# Substitutions in an antibody Fv against KhpA

The target is the RNA-binding protein KhpA: MEELLITLVTGLVEDKAAVQVQKDEPNEEGVTVYHIHVAADDMGRVIGKQGRIAKAIRTVMRAAAVRVGEKIQVDID

The starting Fv, with heavy (H:) and light (L:) chains each numbered sequentially: VH: QVQLVQSGAELKKPGASVKLSCKASGYTFTDYAISWVKQATGQGLEWIGEIRPSDGKTYYNEKFKGRATLTADKSTSTAYMELRSLRSEDSAVYFCARVSLSLGFLIWGTGTTVTVSS VL: DIQMTQSPSSLSASVGDRVTITCKASDHDFFGVAWYQQKPGQAPRLLISGDLERATGVPSRFSGSGTGKDYTLTISSLQPEDFATYYCQQHNLKYVTFGGGTKVEIK

This is the structural model for those sequences.
Amino acid sequence: MEELLITLVTGLVEDKAAVQVQKDEPNEEGVTVYHIHVAADDMGRVIGKQGRIAKAIRTVMRAAAVRVGEKIQVDID
Amino acid sequence: QVQLVQSGAELKKPGASVKLSCKASGYTFTDYAISWVKQATGQGLEWIGEIRPSDGKTYYNEKFKGRATLTADKSTSTAYMELRSLRSEDSAVYFCARVSLSLGFLIWGTGTTVTVSS
Amino acid sequence: DIQMTQSPSSLSASVGDRVTITCKASDHDFFGVAWYQQKPGQAPRLLISGDLERATGVPSRFSGSGTGKDYTLTISSLQPEDFATYYCQQHNLKYVTFGGGTKVEIK
Repeated sequence: MEELLITLVTGLVEDKAAVQVQKDEPNEEGVTVYHIHVAADDMGRVIGKQGRIAKAIRTVMRAAAVRVGEKIQVDID
Repeated sequence: QVQLVQSGAELKKPGASVKLSCKASGYTFTDYAISWVKQATGQGLEWIGEIRPSDGKTYYNEKFKGRATLTADKSTSTAYMELRSLRSEDSAVYFCARVSLSLGFLIWGTGTTVTVSS
Repeated sequence: DIQMTQSPSSLSASVGDRVTITCKASDHDFFGVAWYQQKPGQAPRLLISGDLERATGVPSRFSGSGTGKDYTLTISSLQPEDFATYYCQQHNLKYVTFGGGTKVEIK
């Protein structure tokens, strides 16, 4: 899950070394939040106009999460 | 658990200043921006500004620029909002919130009431 | 700055009604529209995140939709606990704007 998120985001940014992923423990509802951090100047590239690129990233991550039976949320910040 | 704990109620006179605090716990403070939001009694939500604790970068609503100052102390995981030259229309509840650009403000403080009266 | 025009400013409805609240942006340059519920004396609660998905723990009767400048929060079957004020919000990298709010009252 983490490696997939890193791969997706690294293809979109200029500062690849600044990409970091953190995985939280599942919350009270059993949801695991994956946090991805990018350089400030890359944030617009990762989110995209009207959030379209961020939404595509979440769609891919949710599809992967279904295969492993995990409830997830992706936080891009 | 992730939480934002805000300072207690303030009673001020016109012309004074107030400095509100917002202490973060349960997450890495420098990983997220903190926004400040004003709500006067019976009114809507009004964004004041935002601070990024990692480097201290700030953005302000033009309405508050010059009167509001946002700061953050990384060593105590605490964000601050100072509002100067208080007026009666500054009487409001002031919230802090943790920012996610992609999701919104999921984590809010409980608010600090500021009353400005002569 | 992007303005968010929210309508109506208030509405009255009966339990079981379908409620629709709209929010129109003045420009396209933002990442998405989030929706919040606020009850008296409480902090706002995130209902619909900027990707138009329900936040964790939000009942399925709440949904968000929209494209371009026009966004909608829908409550498919109003419940007594839905008496509250609702706000839309946009965030672009440098600025946050809330709509004026919609007070939902039980008829």

All structures and binding outcomes here are computed predictions, not experimental measurements.

## Mutant 1

Q: H:Ser102 in CDR-H3 hydrogen-bonds to target Arg58 and the Ile76 backbone. Is the H:Ser102 to Asn mutant predicted to bind less well than the starting design, our initial reference?

A: Yes, less well. Its pose is uncertain, but the longer amide may not fit where serine's hydroxyl meets the target strand.

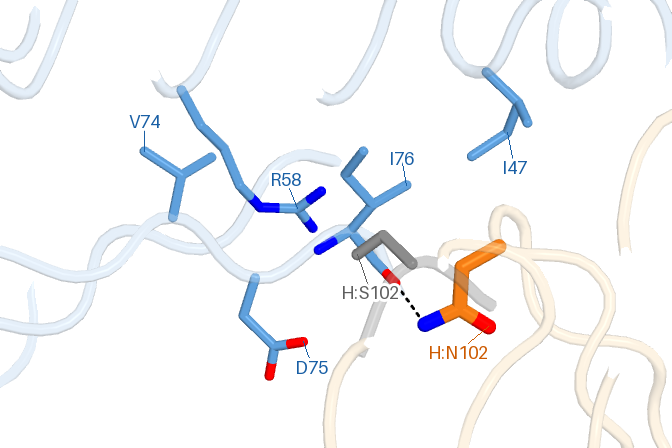
H:Ser102 to Asn near target Arg58 and Ile76, with the old side chain gray, the new one orange and target residues blue. These views use one predicted model apiece and draw its polar contacts as dashes; the description keeps to bonds found in a majority of the models.

## Mutant 2

Q: L:Thr56 in CDR-L2 rests against target Glu29. Should changing L:Thr56 to Asn make the Fv bind less or more avidly than the reference?

A: About equally avidly, by prediction, so the reference stays. Asparagine cannot be placed reliably; this loop contact may simply contribute little.

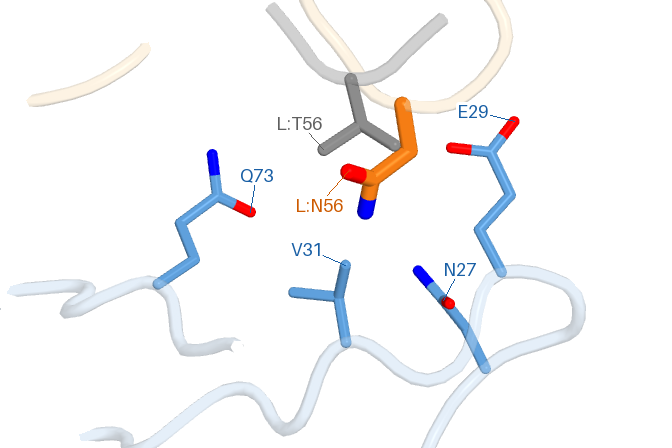
L:Thr56 to Asn near target Asn27 and Glu29.

## Mutant 3

Q: Say we change H:Phe105 to Ile and L:Phe30 to Tyr. The former has no steady target contact; the latter, in CDR-L1, hydrogen-bonds backbone to backbone with target Gln50. Gain, loss or no real change?

A: A predicted loss. No dependable structure shows whether the smaller CDR-H3 residue or the added hydroxyl is responsible.

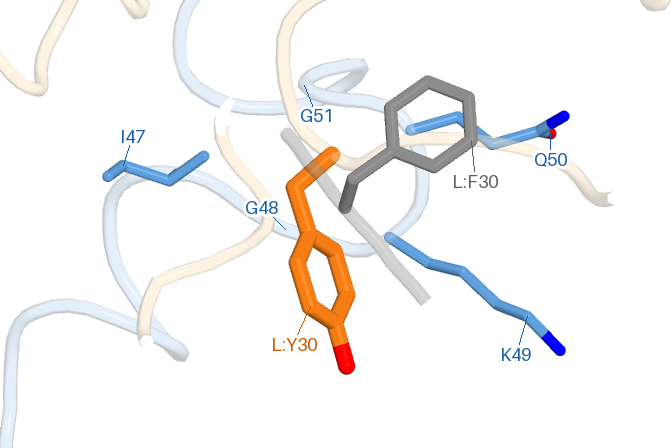
L:Phe30 to Tyr near target Lys49, Gln50 and Gly51.

## Mutant 4

Q: We need a binder at least as good as the reference. Does L:Phe30 to Tyr with L:Thr56 to His, at the contacts with target Gln50 and Glu29, clear that bar in prediction?

A: No, it is predicted to fall short. Its contacts are unresolved. Suspicion falls on the tyrosine shared with mutant 3, though neither mutant isolates it.

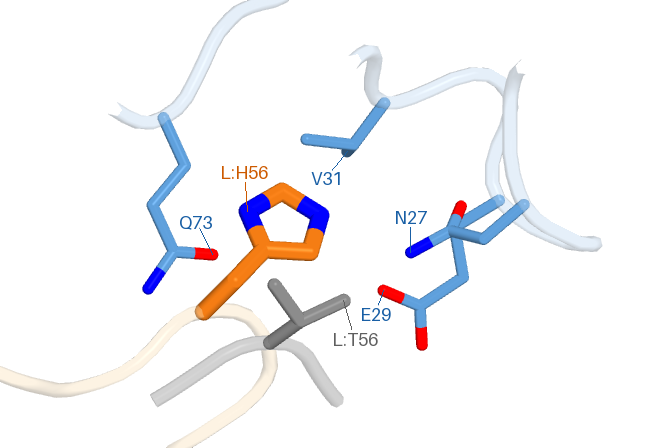
L:Thr56 to His near target Asn27 and Glu29.

## Mutant 5

Q: H:Ser102 bonds to target Arg58 and Ile76, H:Leu103 lies against target Gln73 and Asp75, and L:Glu53 forms a salt bridge with target Arg62. Where does a mutant combining H:Ser102 to Gly, H:Leu103 to Thr and L:Glu53 to Pro stand?

A: Behind the reference in predicted binding. No clear pose emerges, but giving up a hydroxyl, hydrophobic bulk or a negative charge could each be costly.

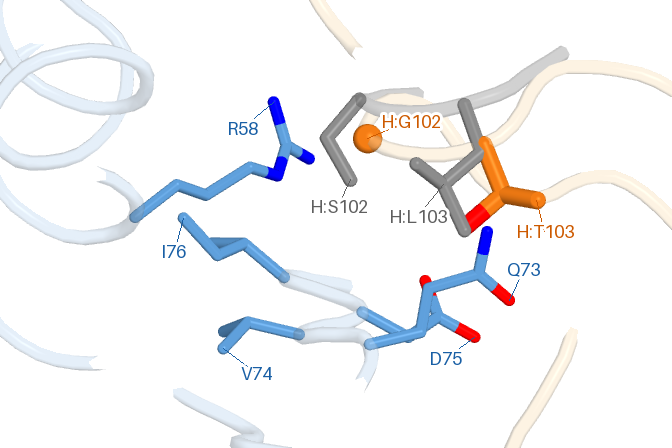
H:Leu103 to Thr and H:Ser102 to Gly, overlaid on the reference pose near target Gln73, Asp75 and Ile76.

## Mutant 6

Q: H:Ser100 hydrogen-bonds to target Asp75, and H:Ser102 to target Arg58 and Ile76; L:Leu52 makes no lasting contact. Is binding predicted to be better or worse after H:Ser100 to Ile, H:Ser102 to Thr and L:Leu52 to Ile?

A: Worse, as modelled. The geometry is uncertain, but isoleucine cannot replace serine's hydrogen bond, and branched side chains may crowd the target strand.

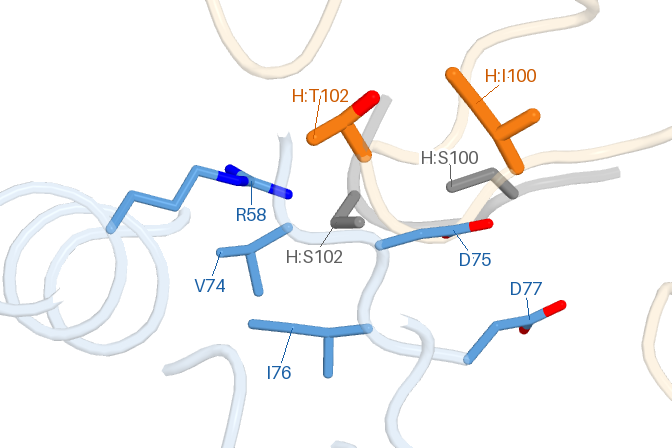
H:Ser102 to Thr and H:Ser100 to Ile, overlaid on the reference pose near target Asp75 and Ile76.

## Mutant 7

Q: H:Arg98 grazes target Asp75, L:Glu53 pairs with target Arg62, and L:Thr56 touches target Glu29. Is a mutant with H:Arg98 to Phe, L:Glu53 to Arg and L:Thr56 to Lys expected to bind less well than the reference?

A: Yes, less well in the prediction. Without a reliable pose, one plausible cause is the charge reversal facing target Arg62.

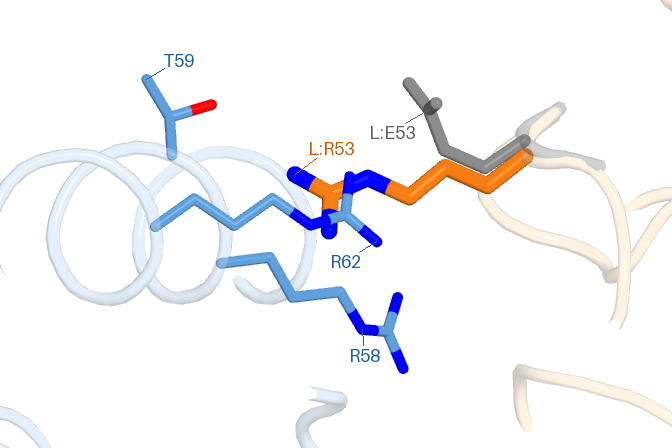
L:Glu53 to Arg, overlaid on the reference pose near target Arg58 and Arg62.

## Mutant 8

Q: H:Leu101 sits against target Met43 and Ile47, while L:Asp51 forms a salt bridge with target Arg58. With H:Leu101 to Tyr and L:Asp51 to Tyr, is predicted binding less or more avid?

A: Far more avid, as computed, and this becomes the reference. H:Tyr101 keeps leucine's contacts, reaches target Asp77 and forms a backbone hydrogen bond with target Ile76. L:Tyr51 lies along the target helix at Ala54, Lys55 and Arg58, touches Gln73 and hydrogen-bonds to the Val74 backbone. Target Arg58 loses its bond to H:Ser102 but gains a salt bridge with L:Glu53.

The ring of L:Tyr51 plausibly helps by covering helix surface while its hydroxyl reaches the strand, although the two substitutions cannot be credited separately.

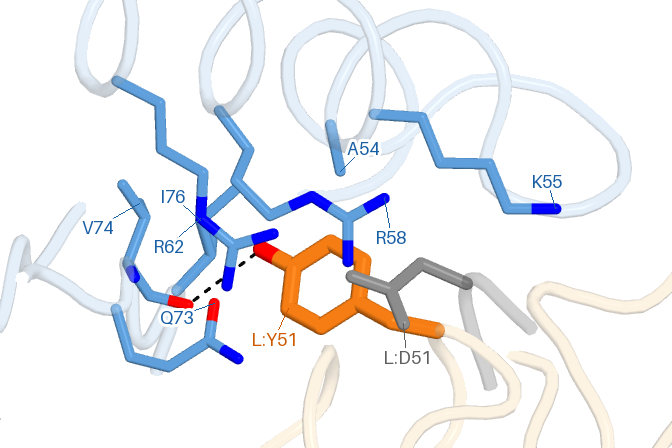
L:Asp51 to Tyr near target Ala54, Lys55, Arg58 and Val74.

## Mutant 9

Q: H:Tyr101 contacts target Met43, Ile47, Ile76 and Asp77. L:Phe31 covers target Met43, Gly44 and Ile47 and shares a backbone bond with Gly51. L:Thr56 now bonds to target Asn27 and touches Glu28 and Glu29. Say we change H:Tyr101 to Lys, L:Phe31 to Asn and L:Thr56 to Asn. Gain, loss or no real change?

A: A predicted gain, and all three enter the reference. H:Lys101 touches target Met43 and bonds through its backbone to target Asp77. L:Asn31 keeps the Gly51 bond and adds one to the target's Gly48 backbone, while L:Asn56 only skims the surface. A small amide may suit the target loop's exposed backbone, but its share of the gain is unknown.

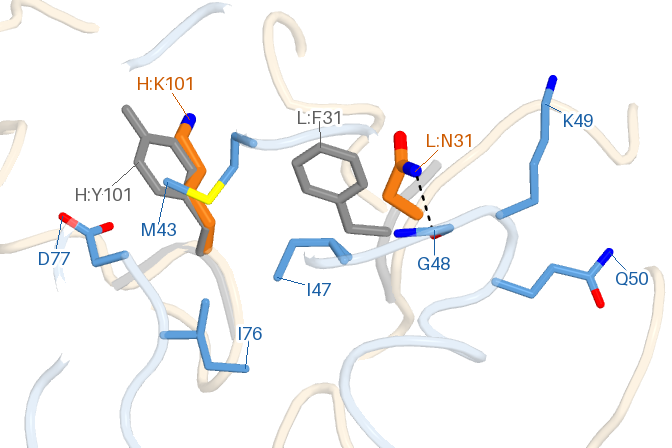
L:Phe31 to Asn and H:Tyr101 to Lys near target Met43, Gly48 and Asp77.

## Mutant 10

Q: H:Ser100 bonds to target Asp75, H:Leu103 covers target Gln73 and Asp75, and L:Asn31 bonds to target Gly48 and Gly51. Does a mutant with H:Ser100 to His, H:Leu103 to Lys and L:Asn31 to Trp at least match the reference?

A: No, its predicted binding falls far short. The new residues cannot be placed with confidence; bulky rings may not fit where small polar groups made close hydrogen bonds.

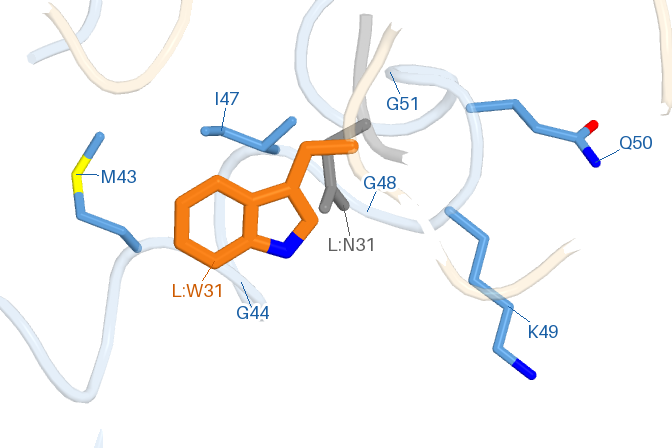
L:Asn31 to Trp near target Ile47, Gly48 and Gly51.

## Mutant 11

Q: L:His28 brushes target Gln50, which L:Phe30 both touches and bonds to, and L:Tyr51 spans the target's helix and Val74. Where do L:His28 to Asn, L:Phe30 to Arg and L:Tyr51 to Phe leave the design?

A: Far behind the reference in computed binding. The pose is unsettled, but phenylalanine lacks the hydroxyl that bonds to target Val74. The CDR-L1 substitutions may also contribute.

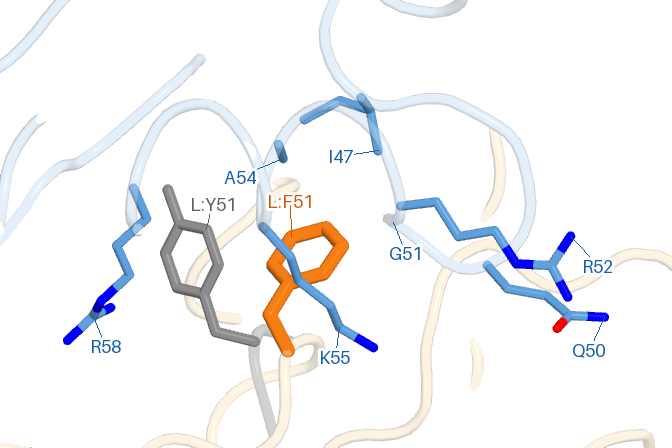
L:Tyr51 to Phe, overlaid on the reference pose near target Ala54, Lys55 and Arg58.

## Mutant 12

Q: H:Asp31 in CDR-H1 leans on target His37, and L:Asn31 bonds to target Gly48 and Gly51. Would modelled binding be better or worse after H:Asp31 to Ser and L:Asn31 to Pro?

A: Much worse, by prediction. H:Ser31 keeps the His37 contact and adds a backbone hydrogen bond to it. L:Pro31 touches target Ile47 but makes neither loop bond; L:Phe30 also loses target Gln50, and L:Tyr51 its bond to target Val74. Proline, lacking both a backbone NH and a side-chain amide, is the likelier cause.

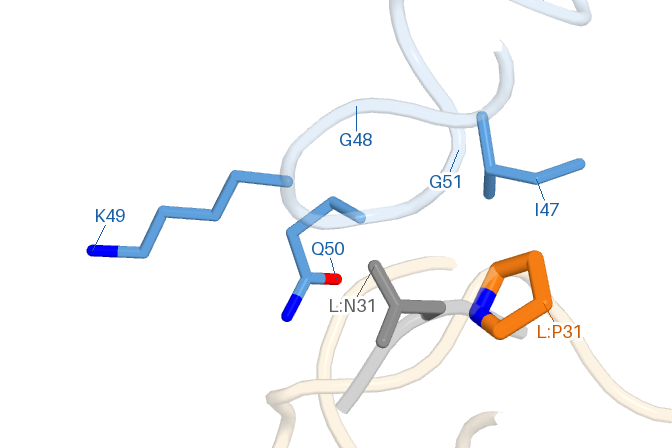
L:Asn31 to Pro near target Ile47, Gly48 and Gly51.

## Mutant 13

Q: H:Lys101 contacts target Met43 and Asp77, L:Phe30 holds target Gln50, and L:Tyr51 links the target's helix and Val74. Do H:Lys101 to Arg, L:Phe30 to Leu and L:Tyr51 to Trp weaken predicted binding?

A: Yes, greatly. L:Trp51 keeps the helix contacts and Val74 bond, but H:Arg101 leaves target Met43 and L:Leu30 hardly reaches the target loop. L:Asn31 loses both its loop bonds, and H:Ser102 its backbone pairing with target Ile76. Together, the substitutions may pull the binder's loops out of register.

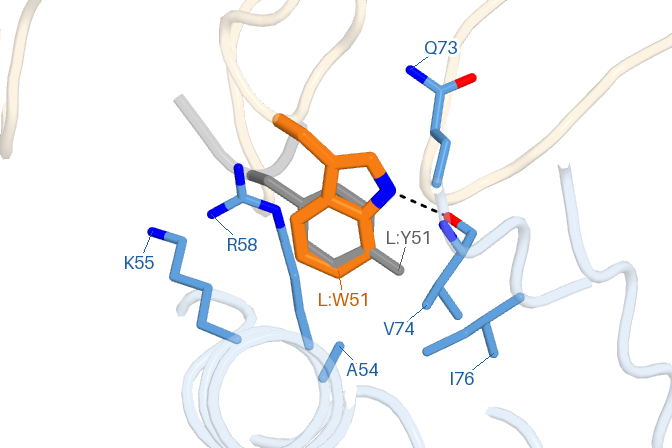
L:Tyr51 to Trp near target Lys55, Arg58, Val74 and Ile76.

## Mutant 14

Q: L:Gly50 in CDR-L2 only just reaches target Lys55. Is the L:Gly50 to Tyr mutant expected to bind less or more avidly than the reference?

A: More avidly, as modelled, and it becomes the reference. Tyrosine still only grazes target Lys55, so its own contacts do not explain the gain. Elsewhere, H:Arg52 now meets target Ala40 and L:Leu93 meets target Ile47, which suggests an indirect effect on how the Fv sits.

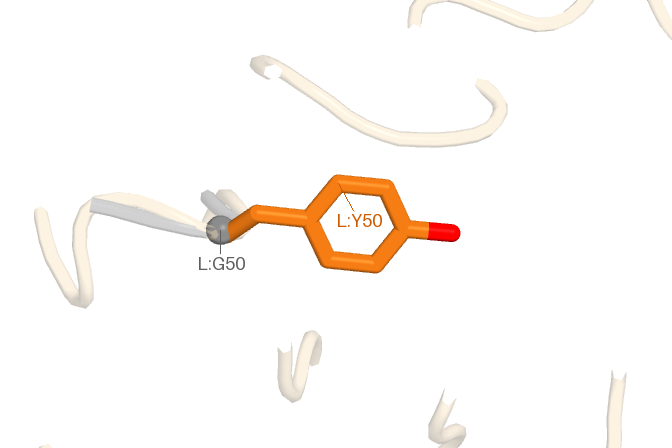
L:Gly50 to Tyr, with no target residue close enough to draw.

## Mutant 15

Q: L:Tyr51 lies against target Ala54, Lys55, Arg58 and Val74, bonding to the Val74 backbone. Say we change L:Tyr51 to Arg. Gain, loss or no real change?

A: A large predicted loss, attributable to this substitution alone. No trustworthy pose results, but arginine removes the aromatic ring and probably brings positive charge close to target Lys55 and Arg58.

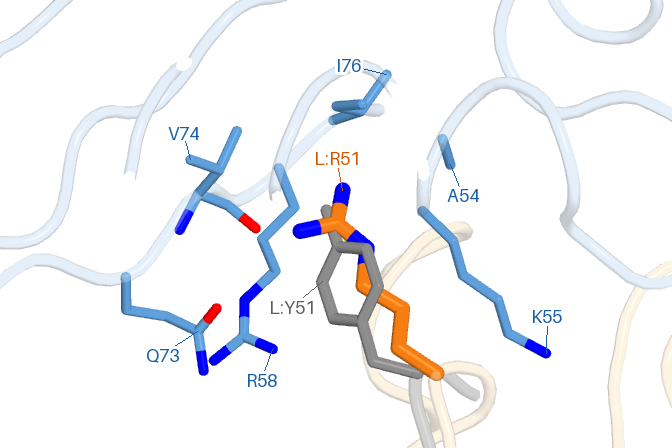
L:Tyr51 to Arg, overlaid on the reference pose near target Lys55, Arg58 and Val74.

## Mutant 16

Q: H:Lys101 contacts target Met43, Ile47 and Asp77, H:Leu103 covers target Gln73 and Asp75, and L:Asn56 skims target Asn27 and Glu29. With the reference as the bar, does a mutant with H:Lys101 to Thr, H:Leu103 to Val and L:Asn56 to Val clear it?

A: No, it is computed to fall far short. Its contacts are uncertain; the shorter, branched CDR-H3 side chains may fail to reach the surfaces that lysine and leucine cover.

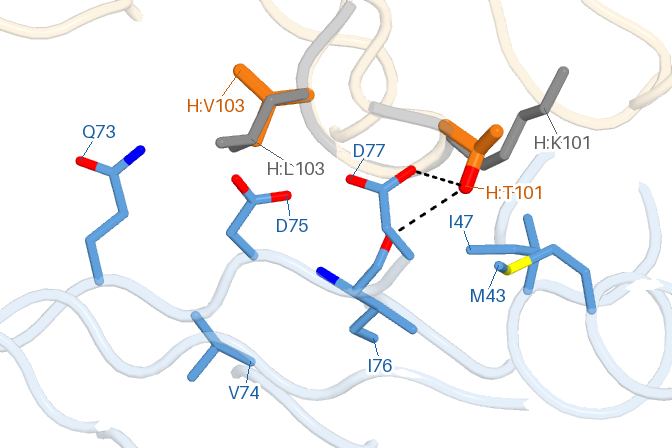
H:Lys101 to Thr and H:Leu103 to Val near target Met43, Ile47, Gln73 and Asp75.

## Mutant 17

Q: H:Asp31 touches target His37, H:Ser100 bonds to target Asp75, and L:Asn31 bonds to target Gly48 and Gly51. Where does a mutant with H:Asp31 to Tyr, H:Ser100 to Thr and L:Asn31 to Gln stand?

A: Far behind the reference in predicted binding. H:Tyr31 bonds to target Gln22 and His35, and H:Arg52 to target His37 and Val38. However, H:Thr100 touches target Asp75 without hydrogen-bonding, and H:Leu103 loses that residue. L:Gln31 keeps target Gly51 but switches from the Gly48 backbone to that of Lys49. The new bonds apparently do not compensate for those displaced.

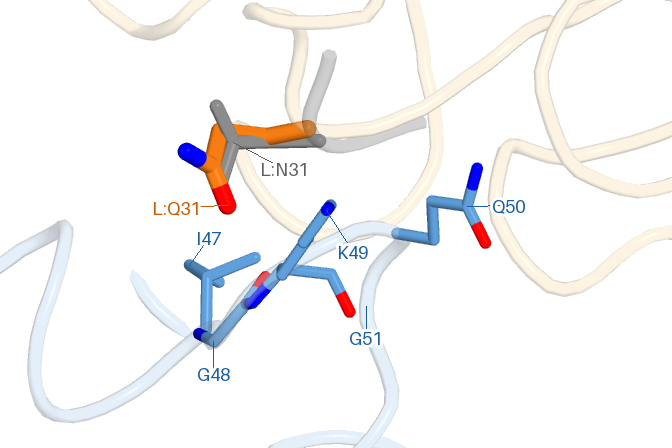
L:Asn31 to Gln near target Gly48, Lys49 and Gly51.

## Mutant 18

Q: H:Ser100 bonds to target Asp75, H:Ser102 bonds to the target's Ile76 backbone, and H:Leu103 covers target Gln73 and Asp75. Would predicted binding be better or worse after H:Ser100 to Gln, H:Ser102 to Ala and H:Leu103 to Met?

A: Far worse, as computed. The structure is uncertain, but removing both hydroxyls plausibly loosens CDR-H3 from the target strand.

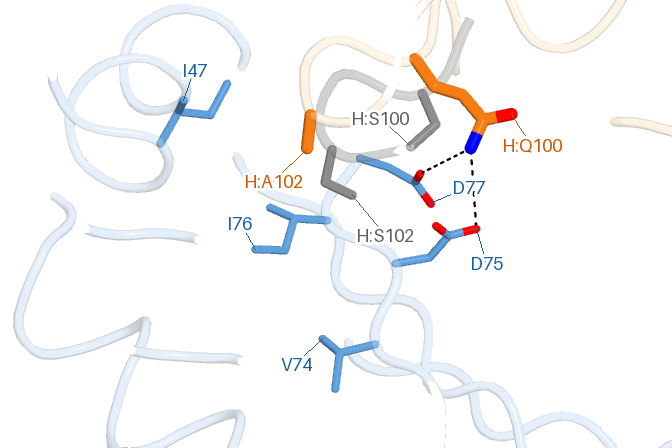
H:Ser102 to Ala and H:Ser100 to Gln near target Asp75, Ile76 and Asp77.

## What KhpA wants from a binder

The best design is mutant 14, predicted to bind far better than the start. It carries H:Leu101 to Lys, L:Phe31 to Asn, L:Gly50 to Tyr, L:Asp51 to Tyr and L:Thr56 to Asn.

Its sequence is: VH: QVQLVQSGAELKKPGASVKLSCKASGYTFTDYAISWVKQATGQGLEWIGEIRPSDGKTYYNEKFKGRATLTADKSTSTAYMELRSLRSEDSAVYFCARVSKSLGFLIWGTGTTVTVSS VL: DIQMTQSPSSLSASVGDRVTITCKASDHDFNGVAWYQQKPGQAPRLLISYYLERANGVPSRFSGSGTGKDYTLTISSLQPEDFATYYCQQHNLKYVTFGGGTKVEIK

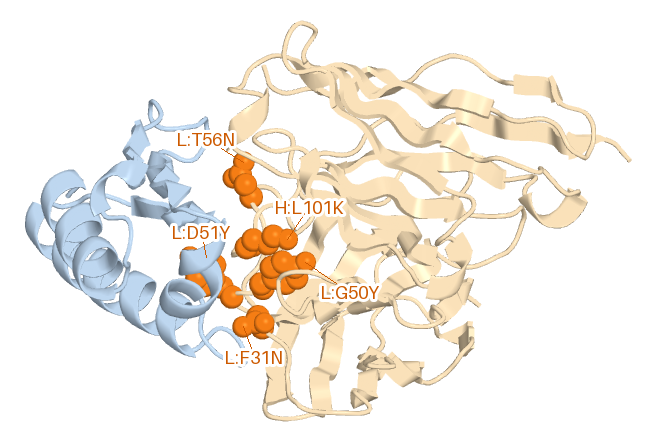
The whole final complex, with the target pale blue, the binder pale orange and side chains that differ from the start as orange spheres.

The predictions favor engaging three parts of KhpA. Along the target strand from Gln73 to Asp77, they favor small hydroxyl side chains at H:Ser100 and H:Ser102, hydrophobic cover from H:Leu103, and hydrogen bonds from H:Tyr32 to target Asp75 and nearby His35. A long side chain such as H:Lys101 joins L:Leu93 against target Met43 and Ile47.

At the target's basic helix, they favor L:Tyr51, with a ring for packing and a hydroxyl for the target's Val74 backbone, and acidic L:Glu53 opposite target Arg58 and Arg62. L:Tyr50 seems to help indirectly. At the target loop from Gly48 to Gly51, they favor L:Phe30 and the short amide of L:Asn31, with their backbone pairing intact.

The predictions disfavor positive charge facing the basic helix, replacing the CDR-H3 serines, shortening their neighbors, and putting proline or larger residues in place of L:Asn31. Most of these preferences are inferred from combined substitutions; only those at H:Ser102, L:Tyr50 and L:Tyr51 are supported by a substitution made alone.